# Walking a nanobody loop along a target strand

The surface covered by this binder is a strand with its backbone open to pairing, next to a helix that offers a lysine, a serine and a tyrosine. Greasy, acidic and basic side chains lie close together here, so a binder must pair with the strand and also suit its mixed surroundings. The target is a MoaD/ThiS family protein from Candidatus Bathyarchaeota archaeon, and the binder is a nanobody.

Target sequence: MSFLYVVGRGAFRMRIRVEFVGQLREATGCGQTIVDIEKDSSLLDLVRALAKSYGAKFEERVFVIGTANEIVEDLSILLNGRVIPRDKASSTELNDNDTVVLMPEVII

Starting binder sequence: QVQLQESGGGLVQAGSSLRLACAATGSISSFKTIGWYRQAPGKQRGMVAIISSGGSTEYADSVKGRFTISRDNAKNTVYLQMNSLKPEDTATYYCHAIRVSREGGIRYISIYWGQGTQVTVSS

Backbone model:
Amino acid sequence: MSFLYVVGRGAFRMRIRVEFVGQLREATGCGQTIVDIEKDSSLLDLVRALAKSYGAKFEERVFVIGTANEIVEDLSILLNGRVIPRDKASSTELNDNDTVVLMPEVII
Amino acid sequence: QVQLQESGGGLVQAGSSLRLACAATGSISSFKTIGWYRQAPGKQRGMVAIISSGGSTEYADSVKGRFTISRDNAKNTVYLQMNSLKPEDTATYYCHAIRVSREGGIRYISIYWGQGTQVTVSS
Repeated sequence: MSFLYVVGRGAFRMRIRVEFVGQLREATGCGQTIVDIEKDSSLLDLVRALAKSYGAKFEERVFVIGTANEIVEDLSILLNGRVIPRDKASSTELNDNDTVVLMPEVII
Repeated sequence: QVQLQESGGGLVQAGSSLRLACAATGSISSFKTIGWYRQAPGKQRGMVAIISSGGSTEYADSVKGRFTISRDNAKNTVYLQMNSLKPEDTATYYCHAIRVSREGGIRYISIYWGQGTQVTVSS
């Protein structure tokens, strides 16, 4: 039992709490969700997974049209309270029980 | 715990067909989406074909008309029929699934990958 827990499926997955602010609450129909994803996933991997789960209304508010890796300028991403630059999303690793806040900055 | 197991990969000549299968533990009708991604060396993993719980399908432009995704809920298996294979289809093919569930009023999004099966298309 103990050795399998070290190398088993649970050792390779993590839970990320995601909070949605502003227009993303409307696009998702919720204020938060928990994402169960493979270890070593990046912040960009997380945003891609959310887009596939919630669909086009979410995708258009987080990605530049026609891309799956270019986060829009007016989205703020906070990881455990720290702002993560959008060009660092692909190099930002996540850890179990991290909290990510997605907040559109521009309301015009 | 969900596990996805791919099968059906191999080495074939251009113009040939292959059929990939992804067997899932648990009911595949409970997945929001299930389907196939592929990754060639030096490339990002990209979507090939997905099917939603409601039955709608989505394909990458590069495979439309050649590949067909289908599912058999009784066997908990999703298939990718790959016809008219080209050398550029060479990649590791991964089964991928998203499940959405609720526990204690909290929404969970769970993402699963298979181990991958190699498809190699020689000219």

Residues are numbered sequentially along each chain, not by an antibody scheme. Every structure and outcome below is computed, not measured, and any of the predictions may be wrong.

In the starting model, the binder's third loop (CDR3) does most of the work. Its Arg107 and Ile109 pair backbone to backbone with the target's Ile34, and Ile109 and Ile111 do so with the target's Asp36. Around this core, the binder's Ile98 packs against the target's Lys52, and its Tyr112 against the target's Arg13. Unless noted, every change below is in CDR3. "The parent" is the best design so far.

## Arg107Glu

Arg107 sits beside the target's Thr33 and Tyr54. Its backbone hydrogen-bonds to Thr33 and Ile34, while its side chain packs on Tyr54.

The variant is predicted to bind better than the parent, and it becomes the new parent. Glu107 keeps the backbone bonds and adds side-chain hydrogen bonds to Thr33 and Tyr54. A likely reason is that the acid suits these two hydroxyl-bearing neighbors.

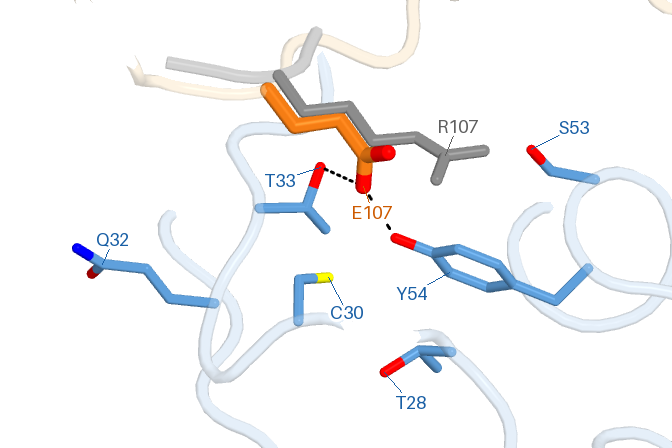
Arg107Glu near the target's Thr33, Ser53 and Tyr54, with the old side chain gray, the new one orange and target residues blue. Only one of the repeated predictions is pictured each time, with dashes for its possible hydrogen bonds; the text goes by what most predictions agree on, which may be fewer bonds.

## Ile109Val and Ile111Glu

Ile109 packs on the target's Thr33, Ser53 and Tyr54. Ile111 packs on the target's Ile37 and Ala49. Both also pair through their backbones with the target strand.

With both changes, predicted affinity is higher, and the pair is carried forward. The backbone pairing survives. Val109 still packs on Ser53 and Tyr54 but gives up Thr33; Glu111 loses Ile37 and gains a salt bridge with the target's Lys52. That pairing of opposite charges may well help, though the two changes are not separated here.

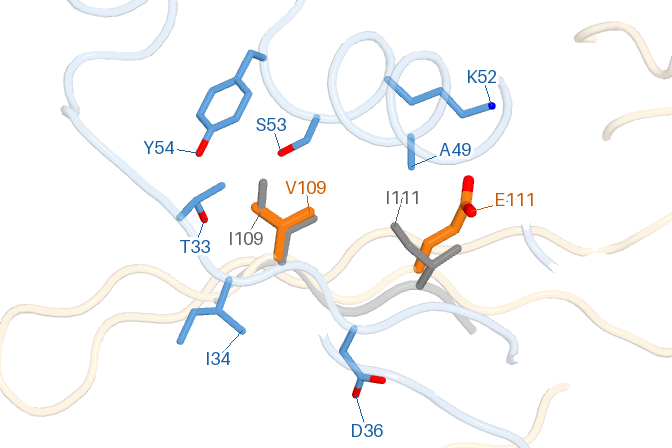
Ile109Val and Ile111Glu beside the target's Asp36, Ala49, Lys52 and Tyr54.

## Glu107Leu and Glu111Asp

Glu107 hydrogen-bonds to the target's Tyr54, and Glu111 holds the salt bridge with Lys52. One change removes a charge; the other keeps the charge on a shorter side chain.

The modelled interaction gets much weaker, so the parent stays. The model does not settle on a reliable placement for this variant, so its contacts cannot be read. Losing the polar group at 107 or shortening the acid at 111 could each contribute, and nothing here tells them apart.

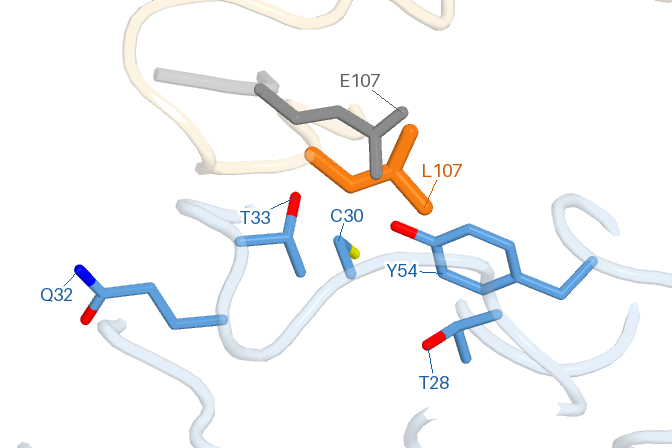
Glu107Leu laid onto the parent's pose, near the target's Thr33 and Tyr54.

## Ser110Arg

Ser110 is a small residue packed on the target's Asp36. Arginine would bring a long, positively charged side chain to that acid.

The predicted effect is strongly negative, and the change is dropped. Yet Arg110 does form a salt bridge with Asp36 in the model and still packs on it. The contacts therefore don't explain the loss; perhaps the bulk costs more than the charge pairing returns.

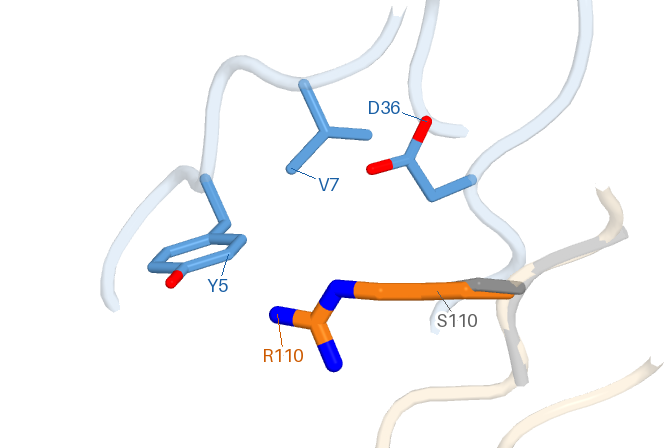
Ser110Arg beside the target's Tyr5, Val7 and Asp36.

## Val109Gly

Val109 packs on the target's Ser53 and Tyr54, and its backbone pairs with Ile34 and Asp36. Glycine removes the side chain altogether.

This variant is predicted to bind far more weakly than the parent, which is kept. No dependable arrangement emerges from the model. The lost packing is a plausible cause, and glycine's extra flexibility may add to it.

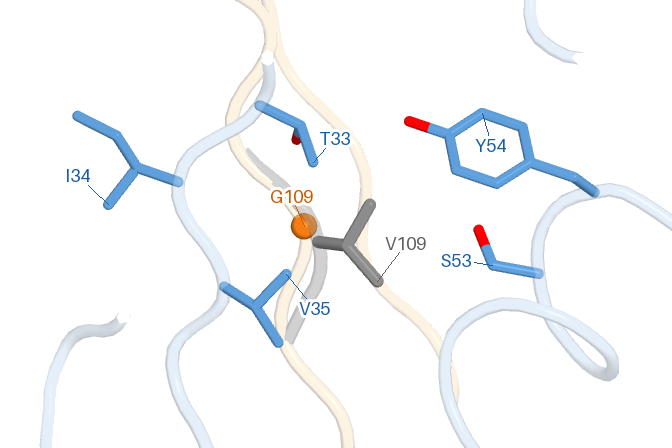
Val109Gly near the target's Ile34, Ser53 and Tyr54.

## Ile98Ser and Ser110Ala

Ile98 packs on the target's Lys52 and Ser53, while Ser110 packs on Asp36. One change swaps a greasy side chain for a small polar one; the other removes a hydroxyl.

Predicted affinity is much lower, and neither change is kept. The variant's position is too uncertain to say what replaces the old contacts. Less greasy surface at 98 is one possible reason, but the change at 110 may matter as much.

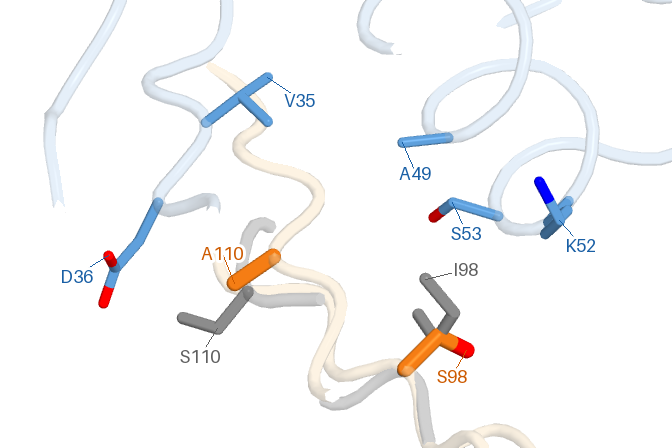
Ile98Ser and Ser110Ala laid onto the parent's pose, near the target's Asp36, Lys52 and Ser53.

## Val109His

The parent's Val109 is again the residue replaced, with its packing on the target's Ser53 and Tyr54. Histidine is larger, aromatic and more polar.

The variant is predicted to bind much worse, so valine remains. The whole binder shifts in the model, and His109 makes no lasting contact with the target. A bulkier, more polar ring probably does not suit the place where valine packed.

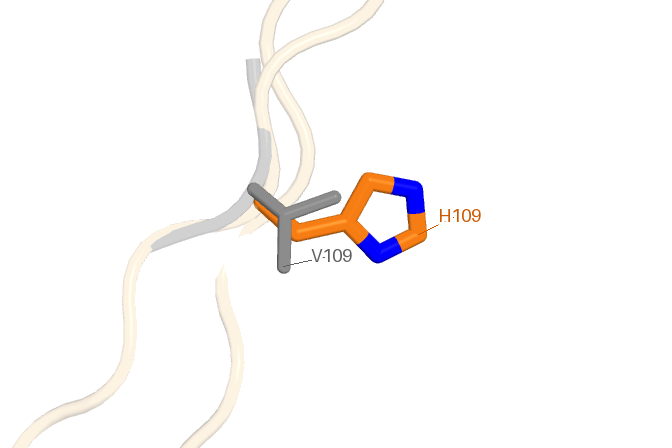
Val109His, with the old binder laid onto the new pose and no target residue close enough to be drawn.

## Ser110Pro

Ser110 packs on the target's Asp36, between two residues whose backbones pair with the target strand. Proline is rigid and lacks the backbone hydrogen that other residues carry.

The modelled interaction weakens greatly, and serine stays. The variant has no trustworthy placement. Proline's rigidity may disturb the loop's course here, though the model cannot show how.

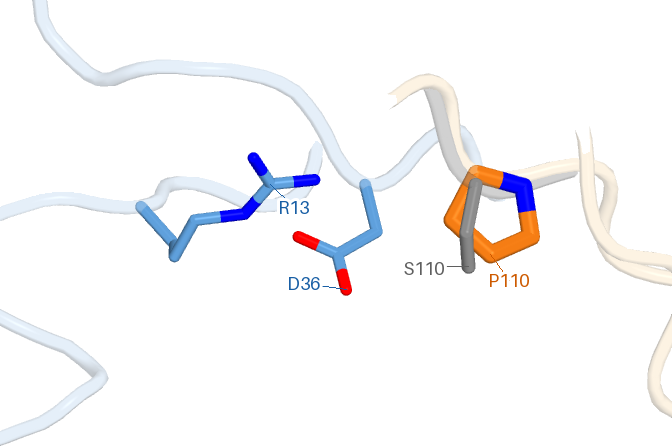
Ser110Pro laid onto the parent's pose, near the target's Arg13 and Asp36.

## Tyr108Leu

Tyr108 packs on the target's Arg15 and Ile34. Leucine is still greasy, but it has neither the ring nor the hydroxyl.

A large drop in predicted affinity follows, and the parent is unchanged. The model gives no firm position for Leu108. Since this is a single change, the loss does point to the tyrosine; its broad aromatic face may suit both an arginine and an isoleucine.

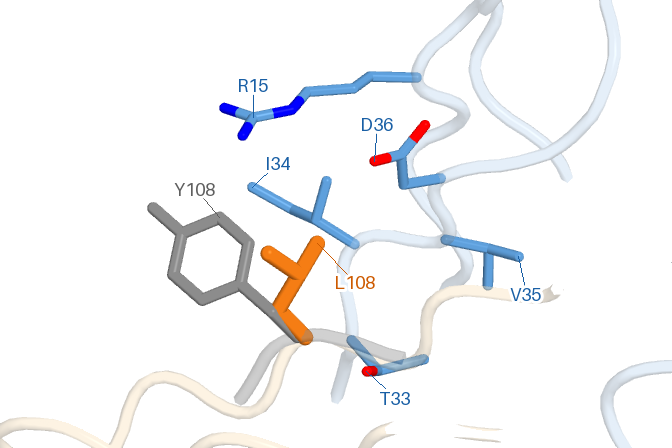
Tyr108Leu laid onto the parent's pose, near the target's Arg15, Ile34 and Asp36.

## Ile106Met and Ser110Leu

Ile106 packs on the target's Ile34, and Ser110 on Asp36. The first change trades one greasy side chain for a more flexible one; the second puts a greasy side chain next to an acid.

Together they are predicted to bind far worse than the parent, and both are discarded. No clear pose is found. Leucine beside the charged Asp36 looks a poor match, but methionine's share of the loss is unknown.

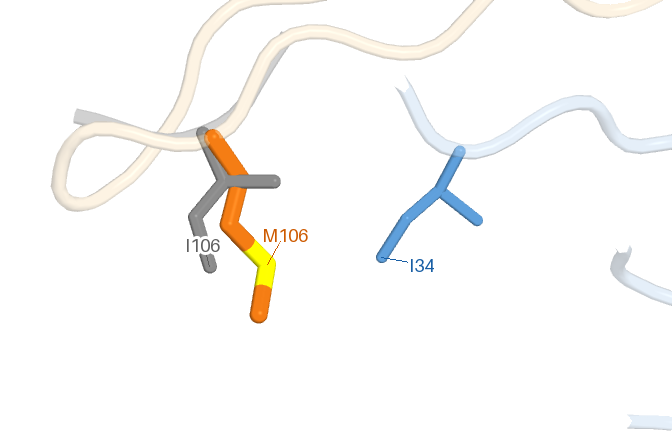
Ile106Met laid onto the parent's pose, near the target's Ile34.

## Ile98Val and Ser110Gly

Ile98 touches the target's Lys52 and Ser53; Ser110 touches Asp36. Valine is only slightly smaller than isoleucine, whereas glycine has no side chain.

The predicted effect is heavily negative, leaving the parent in place. The new contacts can't be read with any confidence. Glycine's flexibility could be to blame, but the pair does not isolate it.

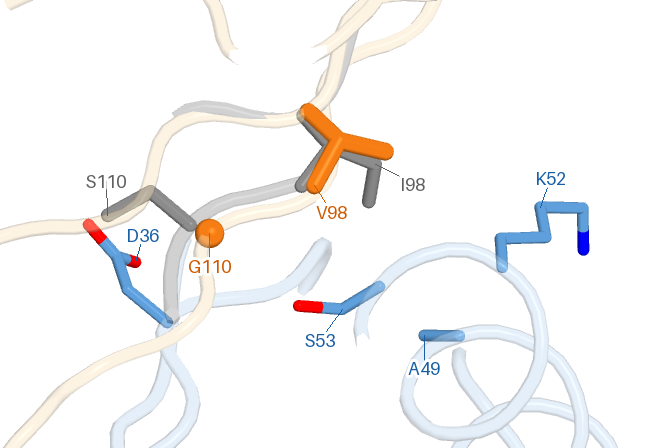
Ile98Val and Ser110Gly laid onto the parent's pose, near the target's Asp36, Lys52 and Ser53.

## Glu107Ser and Ser110Leu

Glu107 reaches the target's Tyr54 with a hydrogen bond and some packing, and Ser110 packs on Asp36. Serine is polar but short and uncharged.

This variant is predicted to bind much more weakly, and the parent stands. Its placement is again unresolved. A shorter side chain at 107 and a greasy one at 110 are both reasonable suspects.

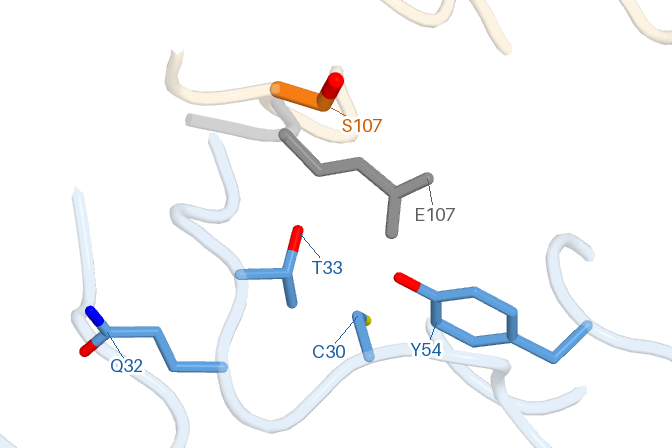
Glu107Ser laid onto the parent's pose, near the target's Thr33 and Tyr54.

## Glu103Tyr and Val109Ile

Glu103 has no lasting contact with the target. Val109 packs on Ser53 and Tyr54, and isoleucine would make it slightly larger.

Predicted affinity falls sharply, and neither change is carried forward. With no reliable pose, the contacts offer no explanation, and the two changes cannot be told apart.

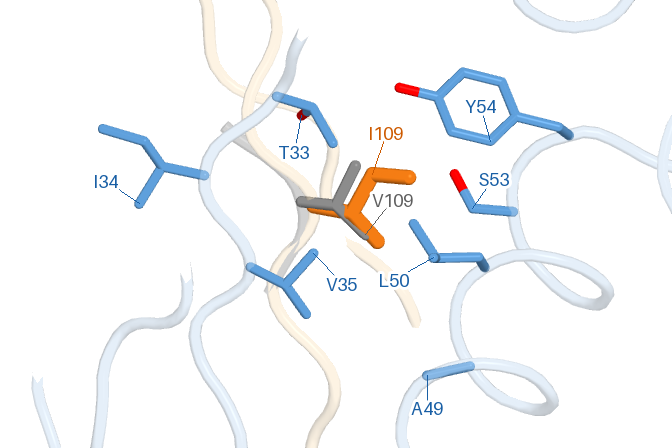
Val109Ile laid onto the parent's pose, near the target's Ile34, Ser53 and Tyr54.

## Ser30Asn and Ile106Thr

Ser30 lies in the first loop, CDR1, without steady contact with the target. Ile106 packs on the target's Ile34.

The variant is predicted to bind more tightly, and both changes enter the new parent. Asn30 still makes no steady contact, and Thr106 still packs on Ile34. The contacts don't account for the gain, nor do they show which change brings it.

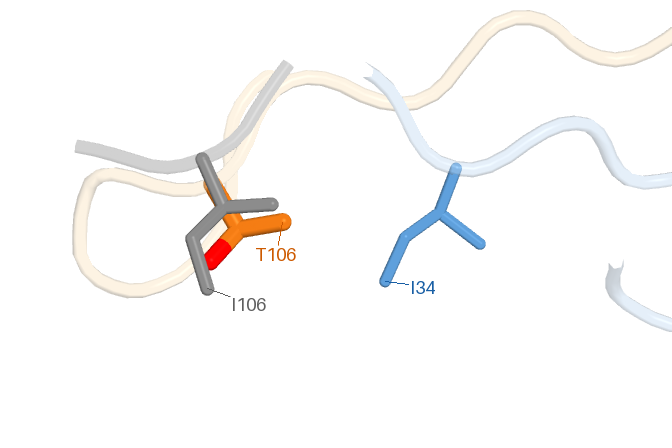
Ile106Thr beside the target's Ile34.

## Glu107Arg and Val109Ile

Glu107 hydrogen-bonds to the target's Tyr54; Val109 packs on Ser53 and Tyr54. Both changes restore the starting residues.

Predicted binding is about the same, so the parent is kept. Arg107 packs on Tyr54 in place of the side-chain hydrogen bond, while Ile109 regains Thr33. The backbone pairing holds throughout. The two changes may offset each other, or each may matter little.

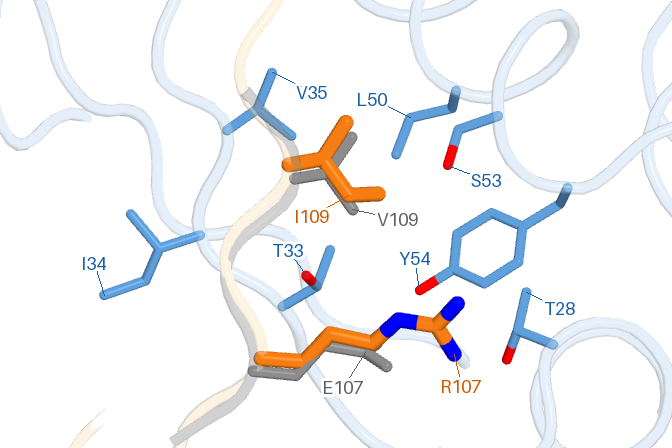
Glu107Arg and Val109Ile near the target's Thr33, Ser53 and Tyr54.

## Val109Ile and Tyr112Trp

Val109 packs on the target's Ser53 and Tyr54, and Tyr112 packs on its Arg13. One change adds a little greasy bulk; the other swaps one aromatic side chain for a larger one.

The modelled interaction gets stronger, and this variant replaces the parent. Ile109 also packs on Thr33, Trp112 stays on Arg13, and Glu107 regains its side-chain hydrogen bond to Thr33. Extra packing surface is a likely reason, though the credit can't be divided between the two changes.

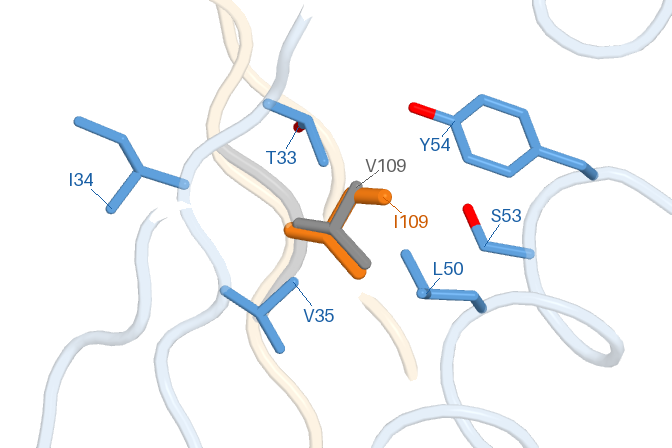
Val109Ile near the target's Thr33, Ile34, Ser53 and Tyr54.

## The best design

That last variant is the best overall, and it is predicted to bind far more tightly than the starting design. It differs from the start by Ser30Asn, Ile106Thr, Arg107Glu, Ile111Glu and Tyr112Trp; position 109 is isoleucine again.

Final binder sequence: QVQLQESGGGLVQAGSSLRLACAATGSISNFKTIGWYRQAPGKQRGMVAIISSGGSTEYADSVKGRFTISRDNAKNTVYLQMNSLKPEDTATYYCHAIRVSREGGTEYISEWWGQGTQVTVSS

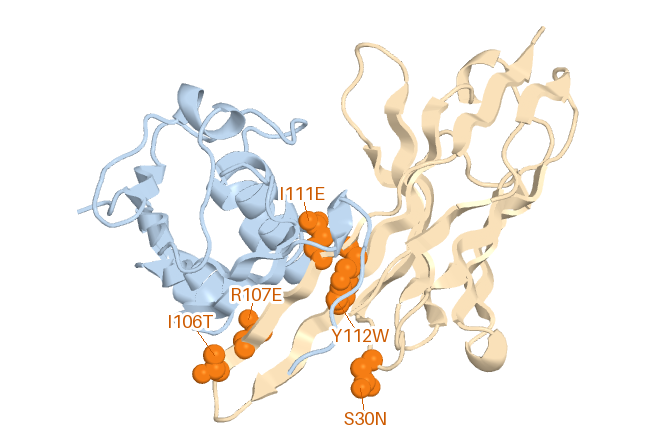
The whole final complex, with the target pale blue, the binder pale orange, and the side chains that differ from the start shown as orange spheres.

## What this target wants from a binder

The predictions favor a CDR3 segment that pairs with the target's strand at Ile34 and Asp36, with side chains matched to each neighbor. Position 109 calls for a compact, branched, greasy residue: valine and isoleucine both appear in good designs, while glycine and histidine each fail alone. Position 108 favors tyrosine, against Arg15 and Ile34, over leucine.

Position 110, facing Asp36, is best left as serine. Arginine and proline fail there on their own, and alanine, leucine and glycine fail only in pairs, so the case against those three is weaker.

Glutamate suits position 107, near Thr33 and Tyr54, but arginine remains workable when isoleucine is at 109. Leucine and serine there are doubtful, having been tried only alongside other changes. At 111, glutamate is favored for its salt bridge with Lys52; aspartate is unproven. An aromatic residue at 112 suits Arg13, with tryptophan in the best design.

Threonine is acceptable at 106, while the evidence on 98 is mixed up with changes at 110, so keeping isoleucine there is the cautious choice. Above all, the predictions advise against disturbing 108 to 110, and they warn that an added salt bridge, as with Arg110, does not guarantee a better binder.